# Nanobody mutations against a Rieske protein

The target is a Rieske (2Fe-2S) protein from Desulfuromonadia, possibly a single domain of it.

Target sequence: MEKHPQTRRTFITTLAMLLASGGVLVRYLLPRTSRERRVLVRADITDIPVNGALVFKTERVALMRTENRFSALSLVCTHLGCTVNVTENSLACPCHGSIFDRQGAVIKGPAGRALSRLEWTEQDGIITVYRS

Starting nanobody, numbered sequentially along the chain: QVQLQESGGGLVQPGGSLRLSCAASGSISSINRMGWYRQTPGNQRELVATITTGGITNYADSLKGRFTISRENAENTVYLQMNSLKPEDTAIYYCKYLDFRSVFVIDVYWGQGTQVTVSS

Folding the sequences together gives this model.
Amino acid sequence: MEKHPQTRRTFITTLAMLLASGGVLVRYLLPRTSRERRVLVRADITDIPVNGALVFKTERVALMRTENRFSALSLVCTHLGCTVNVTENSLACPCHGSIFDRQGAVIKGPAGRALSRLEWTEQDGIITVYRS
Amino acid sequence: QVQLQESGGGLVQPGGSLRLSCAASGSISSINRMGWYRQTPGNQRELVATITTGGITNYADSLKGRFTISRENAENTVYLQMNSLKPEDTAIYYCKYLDFRSVFVIDVYWGQGTQVTVSS
């Protein structure tokens, strides 16, 4: 049985079309994984103390404010995950005595990493904080 | 820790009235602000009314005159009297509690919500 040269060309062109079709199918059929940012909390800027913090105990989030600058910190202690307490000058973990500064950097262990900073946006005087 | 217990929601006909209650318990500060927000599916929570321990009230402009917020400080309970209810008032109503721990730190607590449905 002789193998026909046109059979090889047909195989190559068919394979090329299948690959091209598969590429198009993947592009249209693979769902874009929704990157919908999950909202953790929203806050009116007027509720955030100047040079202070607005604390969401259930969501374990603090909105920190220094004059007109804002940041969002997770209150999950980086040692073992206890909820960090916000005080006037620092953030203190009650479980093992870790202390963090107002930017979330470690002042005193046993925690070895800064508190997580959360993404946030502002629109029309409302700050929205997102799950990381 | 503060716990919020909402009650008083339900089904009511248009033009009817409901009175919502929210009792705060736990470590209650002497200076706080309580209030009501509402949410329909697919929308953000919107302000309904707030009241401070000193009795200072704030209302959403569209609801003033129909809704009245009041409080009983001895029981740390806030009330929302809702009159002349309309189908567009249908929502989950959430109690919010702000604890003014100091001039530098405010804690925020939310209730679980109570459903209000205005339907004929």

All structures and binding effects here are computed predictions, so experiments might show something different.

## Trial 1: I to V at position 106

Problem: In the binder's CDR3 loop, I106 rests against target P49 and L54 and forms backbone hydrogen bonds with target A53 and V55. What does a shorter side chain do?

Solution: Predicted binding is stronger. V106 keeps these contacts, and binder D107 gains a salt bridge to target K57, perhaps because the loop settles more closely. This design becomes the template, the best so far, on which further mutations are made.

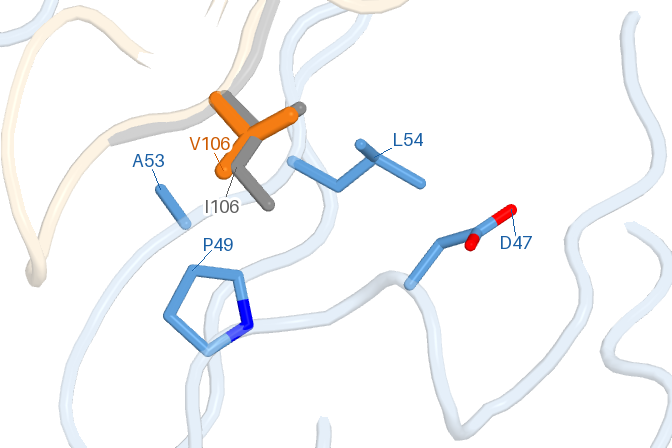
I to V at position 106 near target P49, A53 and L54, with the old side chain gray, the new one orange and target residues blue. Each close-up shows one of several predicted models, with close polar atoms joined by dashes; the text counts only contacts that most of the models share.

## Trial 2: R to N at position 101

Problem: CDR3 residue R101 hydrogen-bonds to the backbone of target V86 but lies near the like charge of target K57. How does neutral asparagine fare?

Solution: Predicted affinity decreases sharply, so the template stands. N101 makes no lasting contact, and binder D107 loses its salt bridge. Arginine's reach may matter more than the repulsion.

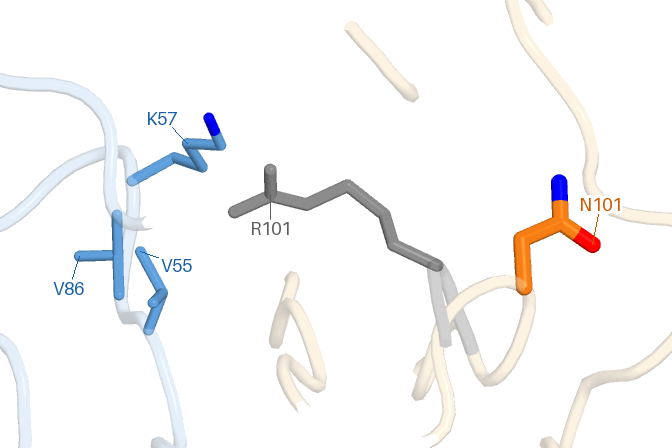
R to N at position 101, beside target K57 and V86.

## Trial 3: R to T at position 33, V to I at position 105, D to S at position 107

Problem: Binder R33, in CDR1, forms a salt bridge with target D47. In CDR3, V105 lies against target V86 and T87, and D107 pairs with target K57. What if all three change?

Solution: The combination is predicted to diminish binding and is dropped. I105 keeps valine's contacts, but both salt bridges disappear, as does the hydrogen bond from binder R101. Lost charge pairing is a plausible cause, though no mutation is isolated.

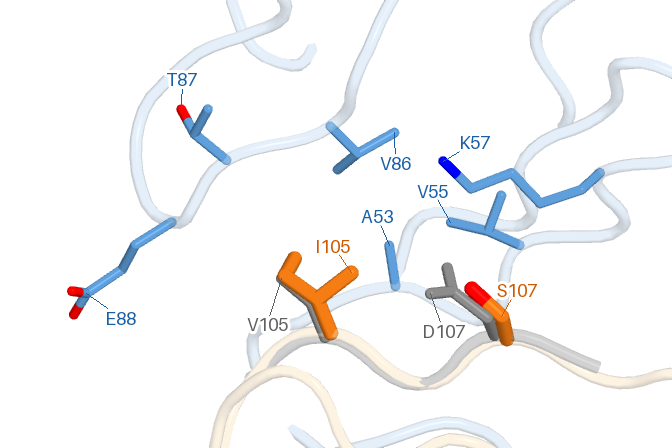
V to I at position 105 and D to S at position 107, near target K57, V86 and T87.

## Trial 4: L to S at position 98, F to Q at position 104, D to M at position 107

Problem: Within CDR3, L98 grazes target D47 and L54, F104 leans on target E88 and bonds backbone to backbone with target A53, and D107 pairs with target K57. How does the loop respond?

Solution: Predicted binding is much weaker, and the template is kept. No reliable arrangement of the complex emerges, so contacts cannot explain the result. Removing two hydrophobic side chains and a charge together may be too disruptive.

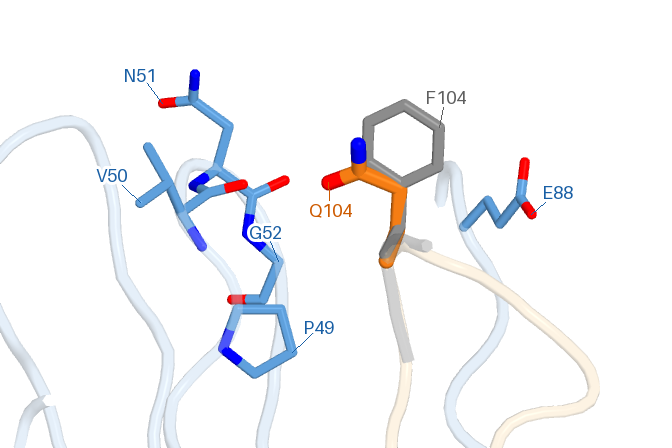
F to Q at position 104, near target G52 and E88.

## Trial 5: K to R at position 96, V to I at position 103, F to L at position 104

Problem: In CDR3, K96 forms a salt bridge with target D47, V103 brushes target P49, and F104 meets target A53 and E88. What follows from swaps that preserve charge and hydrophobicity?

Solution: Predicted affinity increases, and all three enter the template. R96 keeps the salt bridge, I103 remains peripheral, and L104 adds packing on target G52. Binder S102 gains a hydrogen bond to target E88, V105 shifts from target V86 toward E88, and Y109 leaves target K57. The loop may fit better, but the credit cannot be divided.

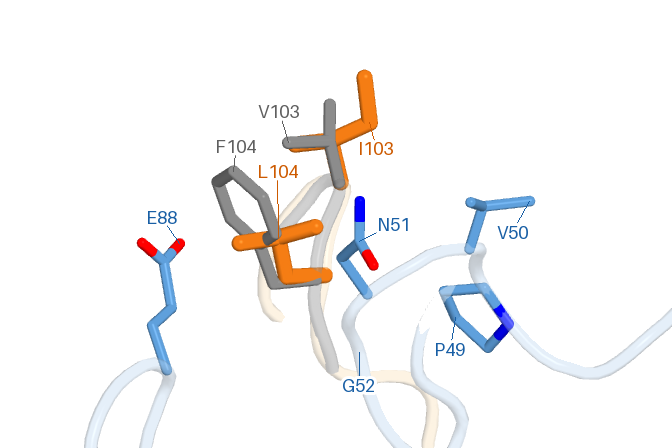
F to L at position 104 and V to I at position 103, near target P49, G52 and E88.

## Trial 6: D to E at position 107

Problem: Binder D107 sits against target K57 in a salt bridge. Does the acid's length matter?

Solution: Predicted binding is essentially unchanged, and the template keeps D107. E107 packs against target V55 and K57 without the salt bridge, while binder R101 loses its hydrogen bond. New packing may offset those losses.

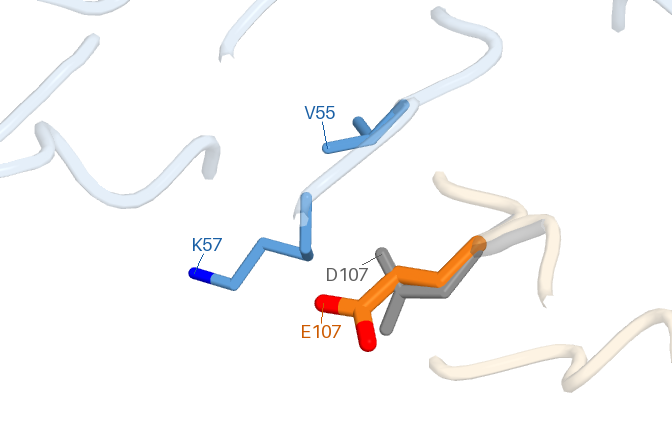
D to E at position 107, beside target V55 and K57.

## Trial 7: R to L at position 33

Problem: Binder R33 shares target D47 with binder R96, each forming a salt bridge. What happens with leucine at 33?

Solution: This mutation is predicted to diminish binding and is set aside. L33 has no stable target contact. Like the earlier threonine, it is short and uncharged, suggesting that this site needs a long, positive side chain.

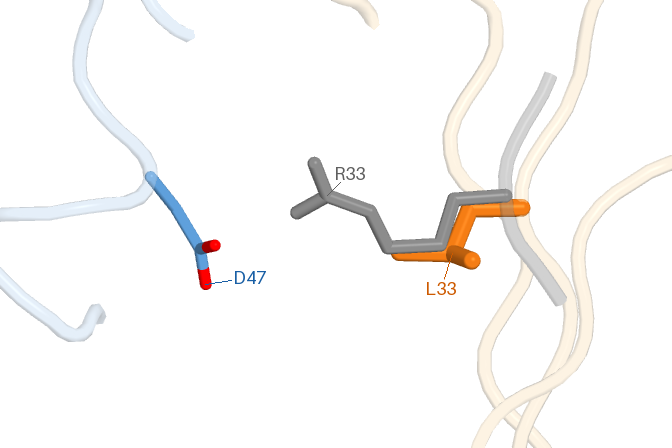
R to L at position 33, near target D47.

## Trial 8: L to M at position 104

Problem: Binder L104 nestles against target G52 and E88, with its backbone bonded to target A53. How does flexible methionine compare?

Solution: Predicted affinity holds about steady, and L104 stays. M104 gives up the G52 contact but retains the others, so the exact shape of this hydrophobic side chain seems secondary.

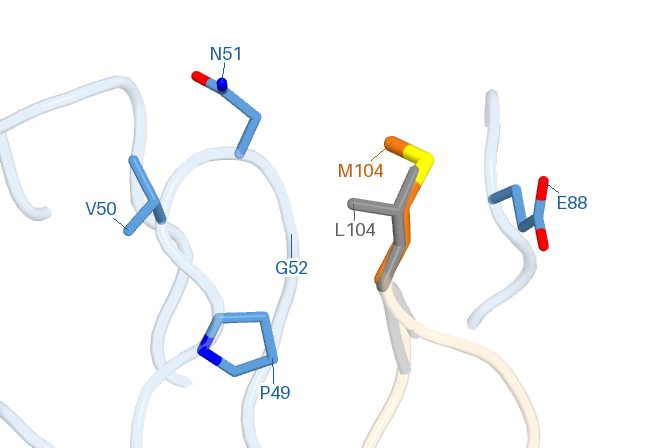
L to M at position 104, near target G52 and E88.

## Trial 9: R to W at position 101

Problem: Binder R101 reaches the backbone of target V86 while passing close to target K57. What does a large, neutral ring do here?

Solution: Predicted binding is weaker, leaving the template as it is. W101 only skims V86, and binder V105 slides from target T87 to V86. Neither tryptophan nor asparagine reproduces arginine's hydrogen bond, although trial 6 suggests that this bond is not the whole explanation.

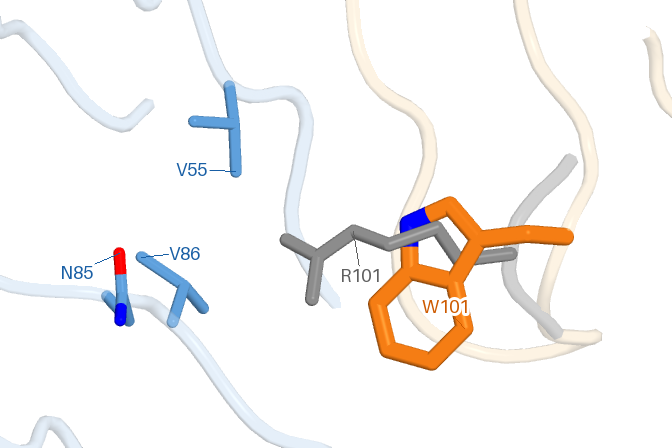
R to W at position 101, near target N85 and V86.

## Trial 10: L to D at position 98

Problem: Binder L98 now rests on target D47. What is the effect of an acid in its place?

Solution: Predicted affinity decreases, and L98 is retained. D98 makes no steady contact, probably because D47 repels it. Binder V108 and Y109 gain contacts with target K57, apparently too little to compensate, and V105 leaves target T87.

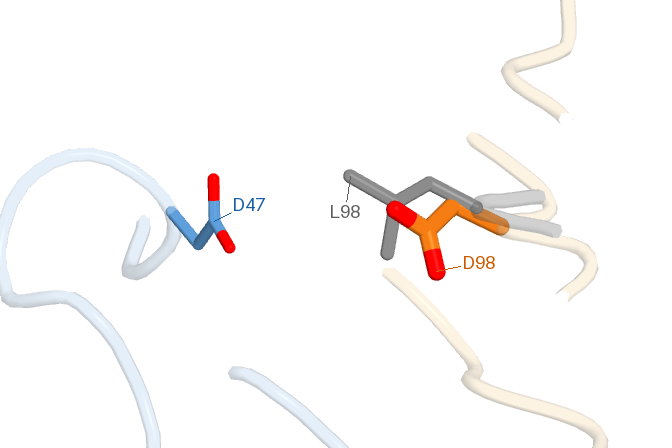
L to D at position 98, near target D47.

## Trial 11: R to K at position 96, L to R at position 98, V to H at position 105

Problem: Binder R96 and L98 both contact target D47, while V105 lies on target T87 and E88. What comes of adding positive charge and a polar ring near these acids?

Solution: The set is predicted to diminish binding greatly and is discarded. The complex cannot be placed with confidence, so the cause is uncertain. Lysine served at 96 earlier, which casts more suspicion on R98 or H105.

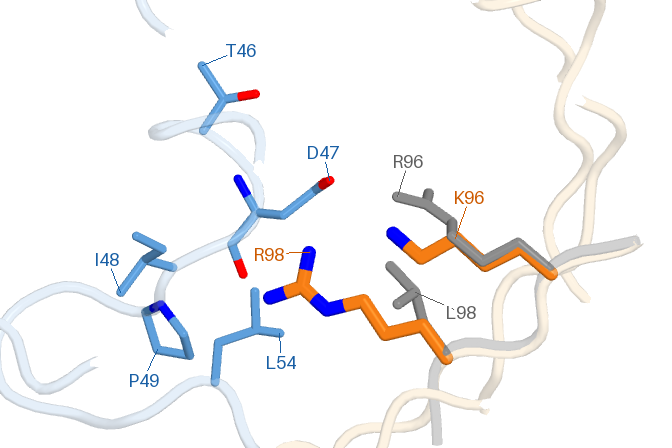
L to R at position 98 and R to K at position 96, laid onto the template's pose near target D47 and L54.

## Trial 12: S to G at position 102

Problem: S102, in CDR3, hydrogen-bonds to target E88. What happens without its side chain?

Solution: Predicted binding is weaker, so serine stays. G102 has no persistent target contact. The missing hydroxyl is the likely reason, and glycine may also loosen the loop.

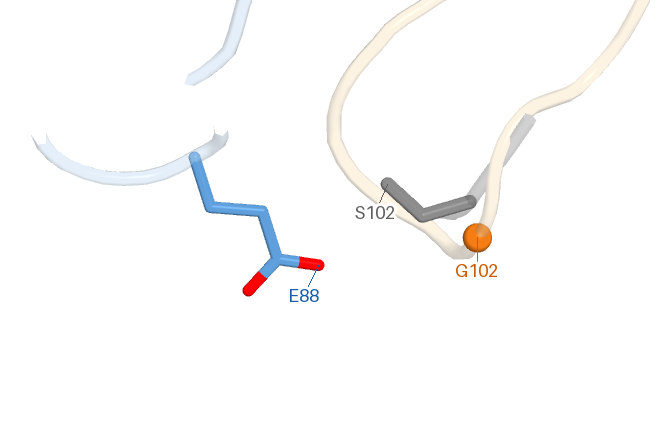
S to G at position 102, near target E88.

## Trial 13: V to P at position 105

Problem: Binder V105 touches target T87 and E88, between residues whose backbones bond to the target. How does rigid proline affect this stretch?

Solution: Predicted affinity decreases steeply, no dependable binding geometry is found, and the template remains. Proline restricts the backbone and lacks an amide hydrogen, so it may distort the pairing with the target strand containing A53 and V55.

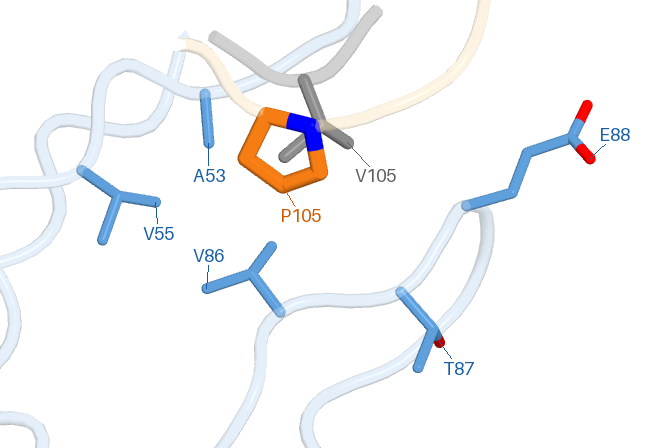
V to P at position 105, near target A53, V55, T87 and E88.

## Trial 14: D to F at position 107

Problem: Binder D107 offers target K57 both packing and an opposite charge. How does an aromatic ring compare?

Solution: The mutation is predicted to diminish binding and is not kept. F107 packs on target V55 and K57, and binder R101 loses its hydrogen bond. Glutamate did the same without penalty, so contacts do not explain the difference. The site may prefer a polar side chain.

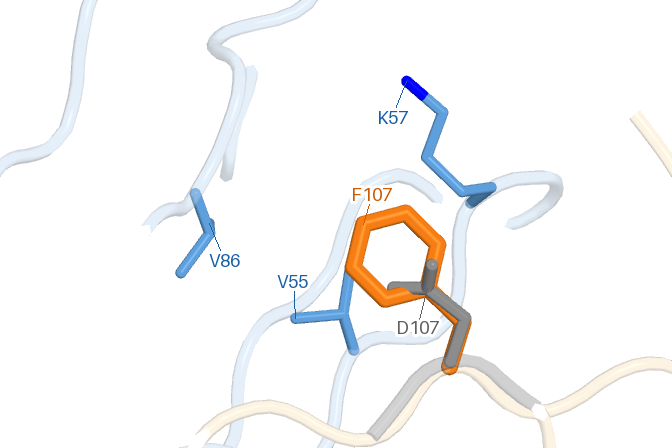
D to F at position 107, near target V55, K57 and V86.

## Trial 15: R to Q at position 96, D to F at position 107, V to F at position 108

Problem: Binder R96 pairs with target D47, and D107 with target K57. CDR3 residue V108 lies on target L54 and F56, its backbone bonded to target V55. What results from less charge and more bulk?

Solution: Predicted binding is far weaker, and the template is unchanged. Q96 hardly reaches D47, F107 behaves as before, and F108 keeps valine's contacts. The drop exceeds that of F107 alone, suggesting a further cost from lost charge at 96, crowding at 108, or both.

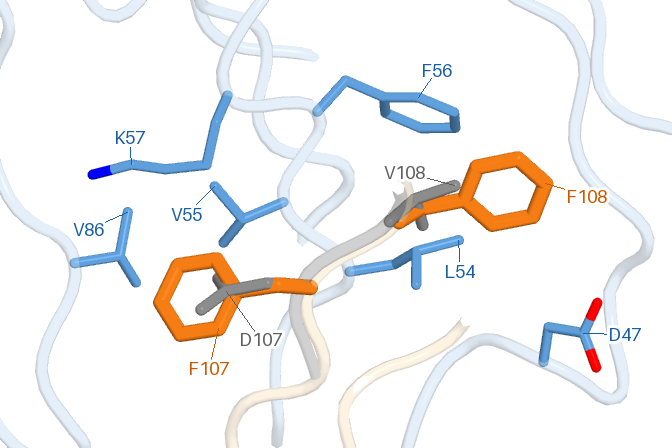
V to F at position 108 and D to F at position 107, near target L54, F56 and K57.

## Trial 16: V to A at position 108

Problem: Binder V108 covers target L54 and F56 and shares backbone hydrogen bonding with target V55. What does trimming it to a methyl group do?

Solution: The mutation is predicted to boost binding and joins the template. A108 preserves these contacts. In the binder's framework, Y37 gains packing and a hydrogen bond with target D44, and Q44 shifts its packing from target R42 to I126. The smaller residue may let the framework approach more closely.

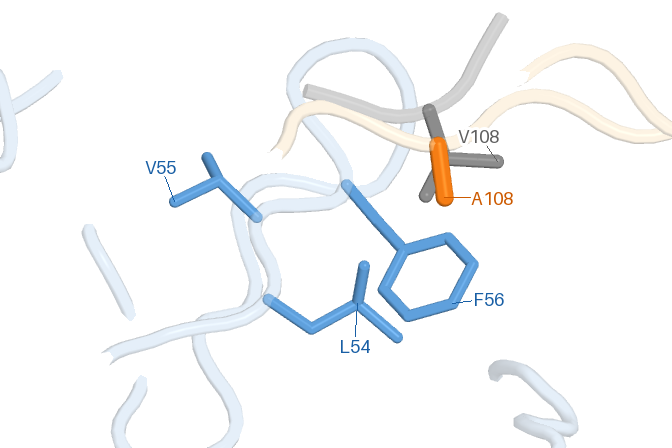
V to A at position 108, beside target L54, V55 and F56.

## Trial 17: D to H at position 107

Problem: Binder D107 still forms its salt bridge with target K57. How does a polar ring perform there?

Solution: Predicted affinity barely moves, and D107 stays. H107 packs on target V55 and K57, while binder R101 loses both its hydrogen bond and its unfavorable closeness to K57. As with glutamate, a polar side chain that packs here seems able to replace the salt bridge.

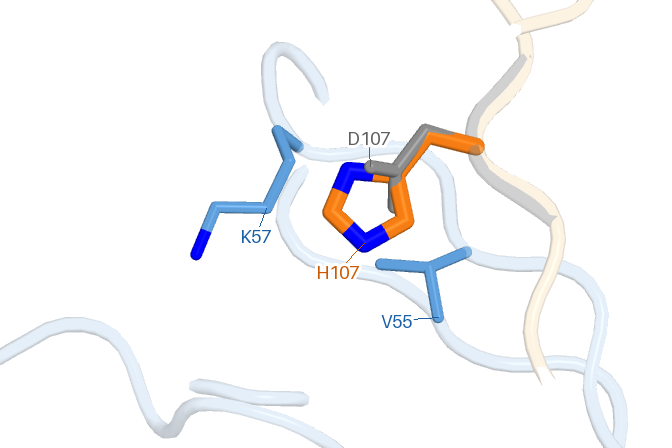
D to H at position 107, beside target V55 and K57.

## Trial 18: I to Y at position 103

Problem: Binder I103 makes only glancing contact with target P49. What does a larger side chain change?

Solution: Predicted binding is about the same, so I103 is retained. Y103 also just brushes P49, and binder V105 loses contact with target T87. Position 103 probably points mostly away from the target.

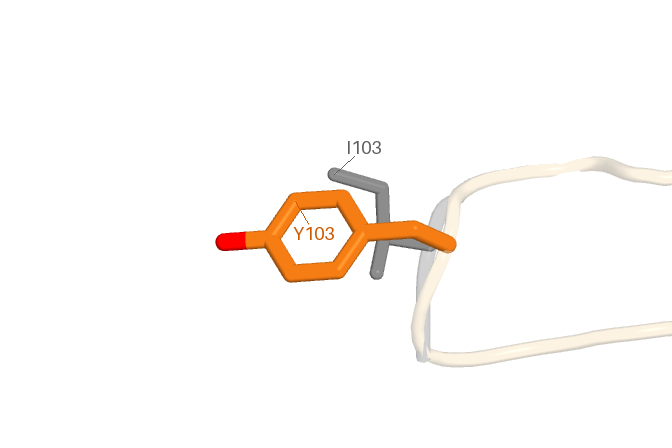
I to Y at position 103, with no target residue close enough to be drawn.

## What this target wants from a binder

The best design is the template from trial 16, with much stronger predicted binding than the start and a confidently modelled interface. It carries K to R at position 96, V to I at position 103, F to L at position 104, I to V at position 106 and V to A at position 108.

Final sequence: QVQLQESGGGLVQPGGSLRLSCAASGSISSINRMGWYRQTPGNQRELVATITTGGITNYADSLKGRFTISRENAENTVYLQMNSLKPEDTAIYYCRYLDFRSILVVDAYWGQGTQVTVSS

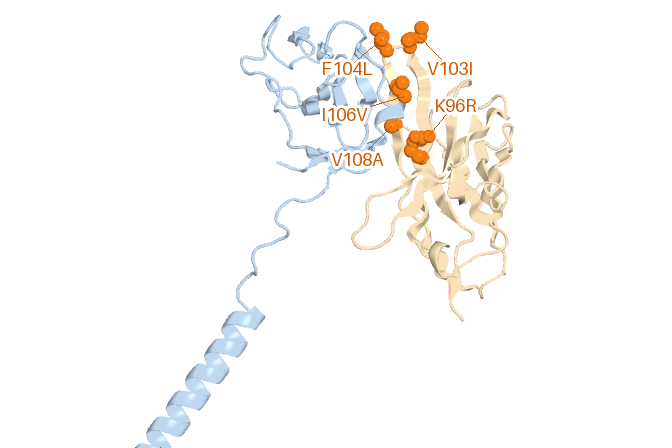
The final complex, with the target pale blue, the binder pale orange and side chains that differ from the start as orange spheres.

The predictions favor a CDR3 whose backbone pairs with target A53 and V55 through binder positions 104, 106 and 108. Modest hydrophobic side chains suit this stretch: leucine or methionine at 104, valine at 106 and alanine at 108. Binder framework residues Y37, Q44, R45 and W110 extend the interface around target R42 and D44.

Around target D47, the predictions favor positive side chains at binder positions 33 and 96, with leucine at 98. They also favor arginine at 101 and serine at 102, which reach target V86 and E88. Binder position 107 accepts aspartate, glutamate or histidine, and 103 tolerates a larger residue.

The changes to avoid are those predicted to weaken binding: removing the charge at 33, placing an acid at 98, replacing R101 with asparagine or tryptophan, and using glycine at 102, proline at 105 or phenylalanine at 107.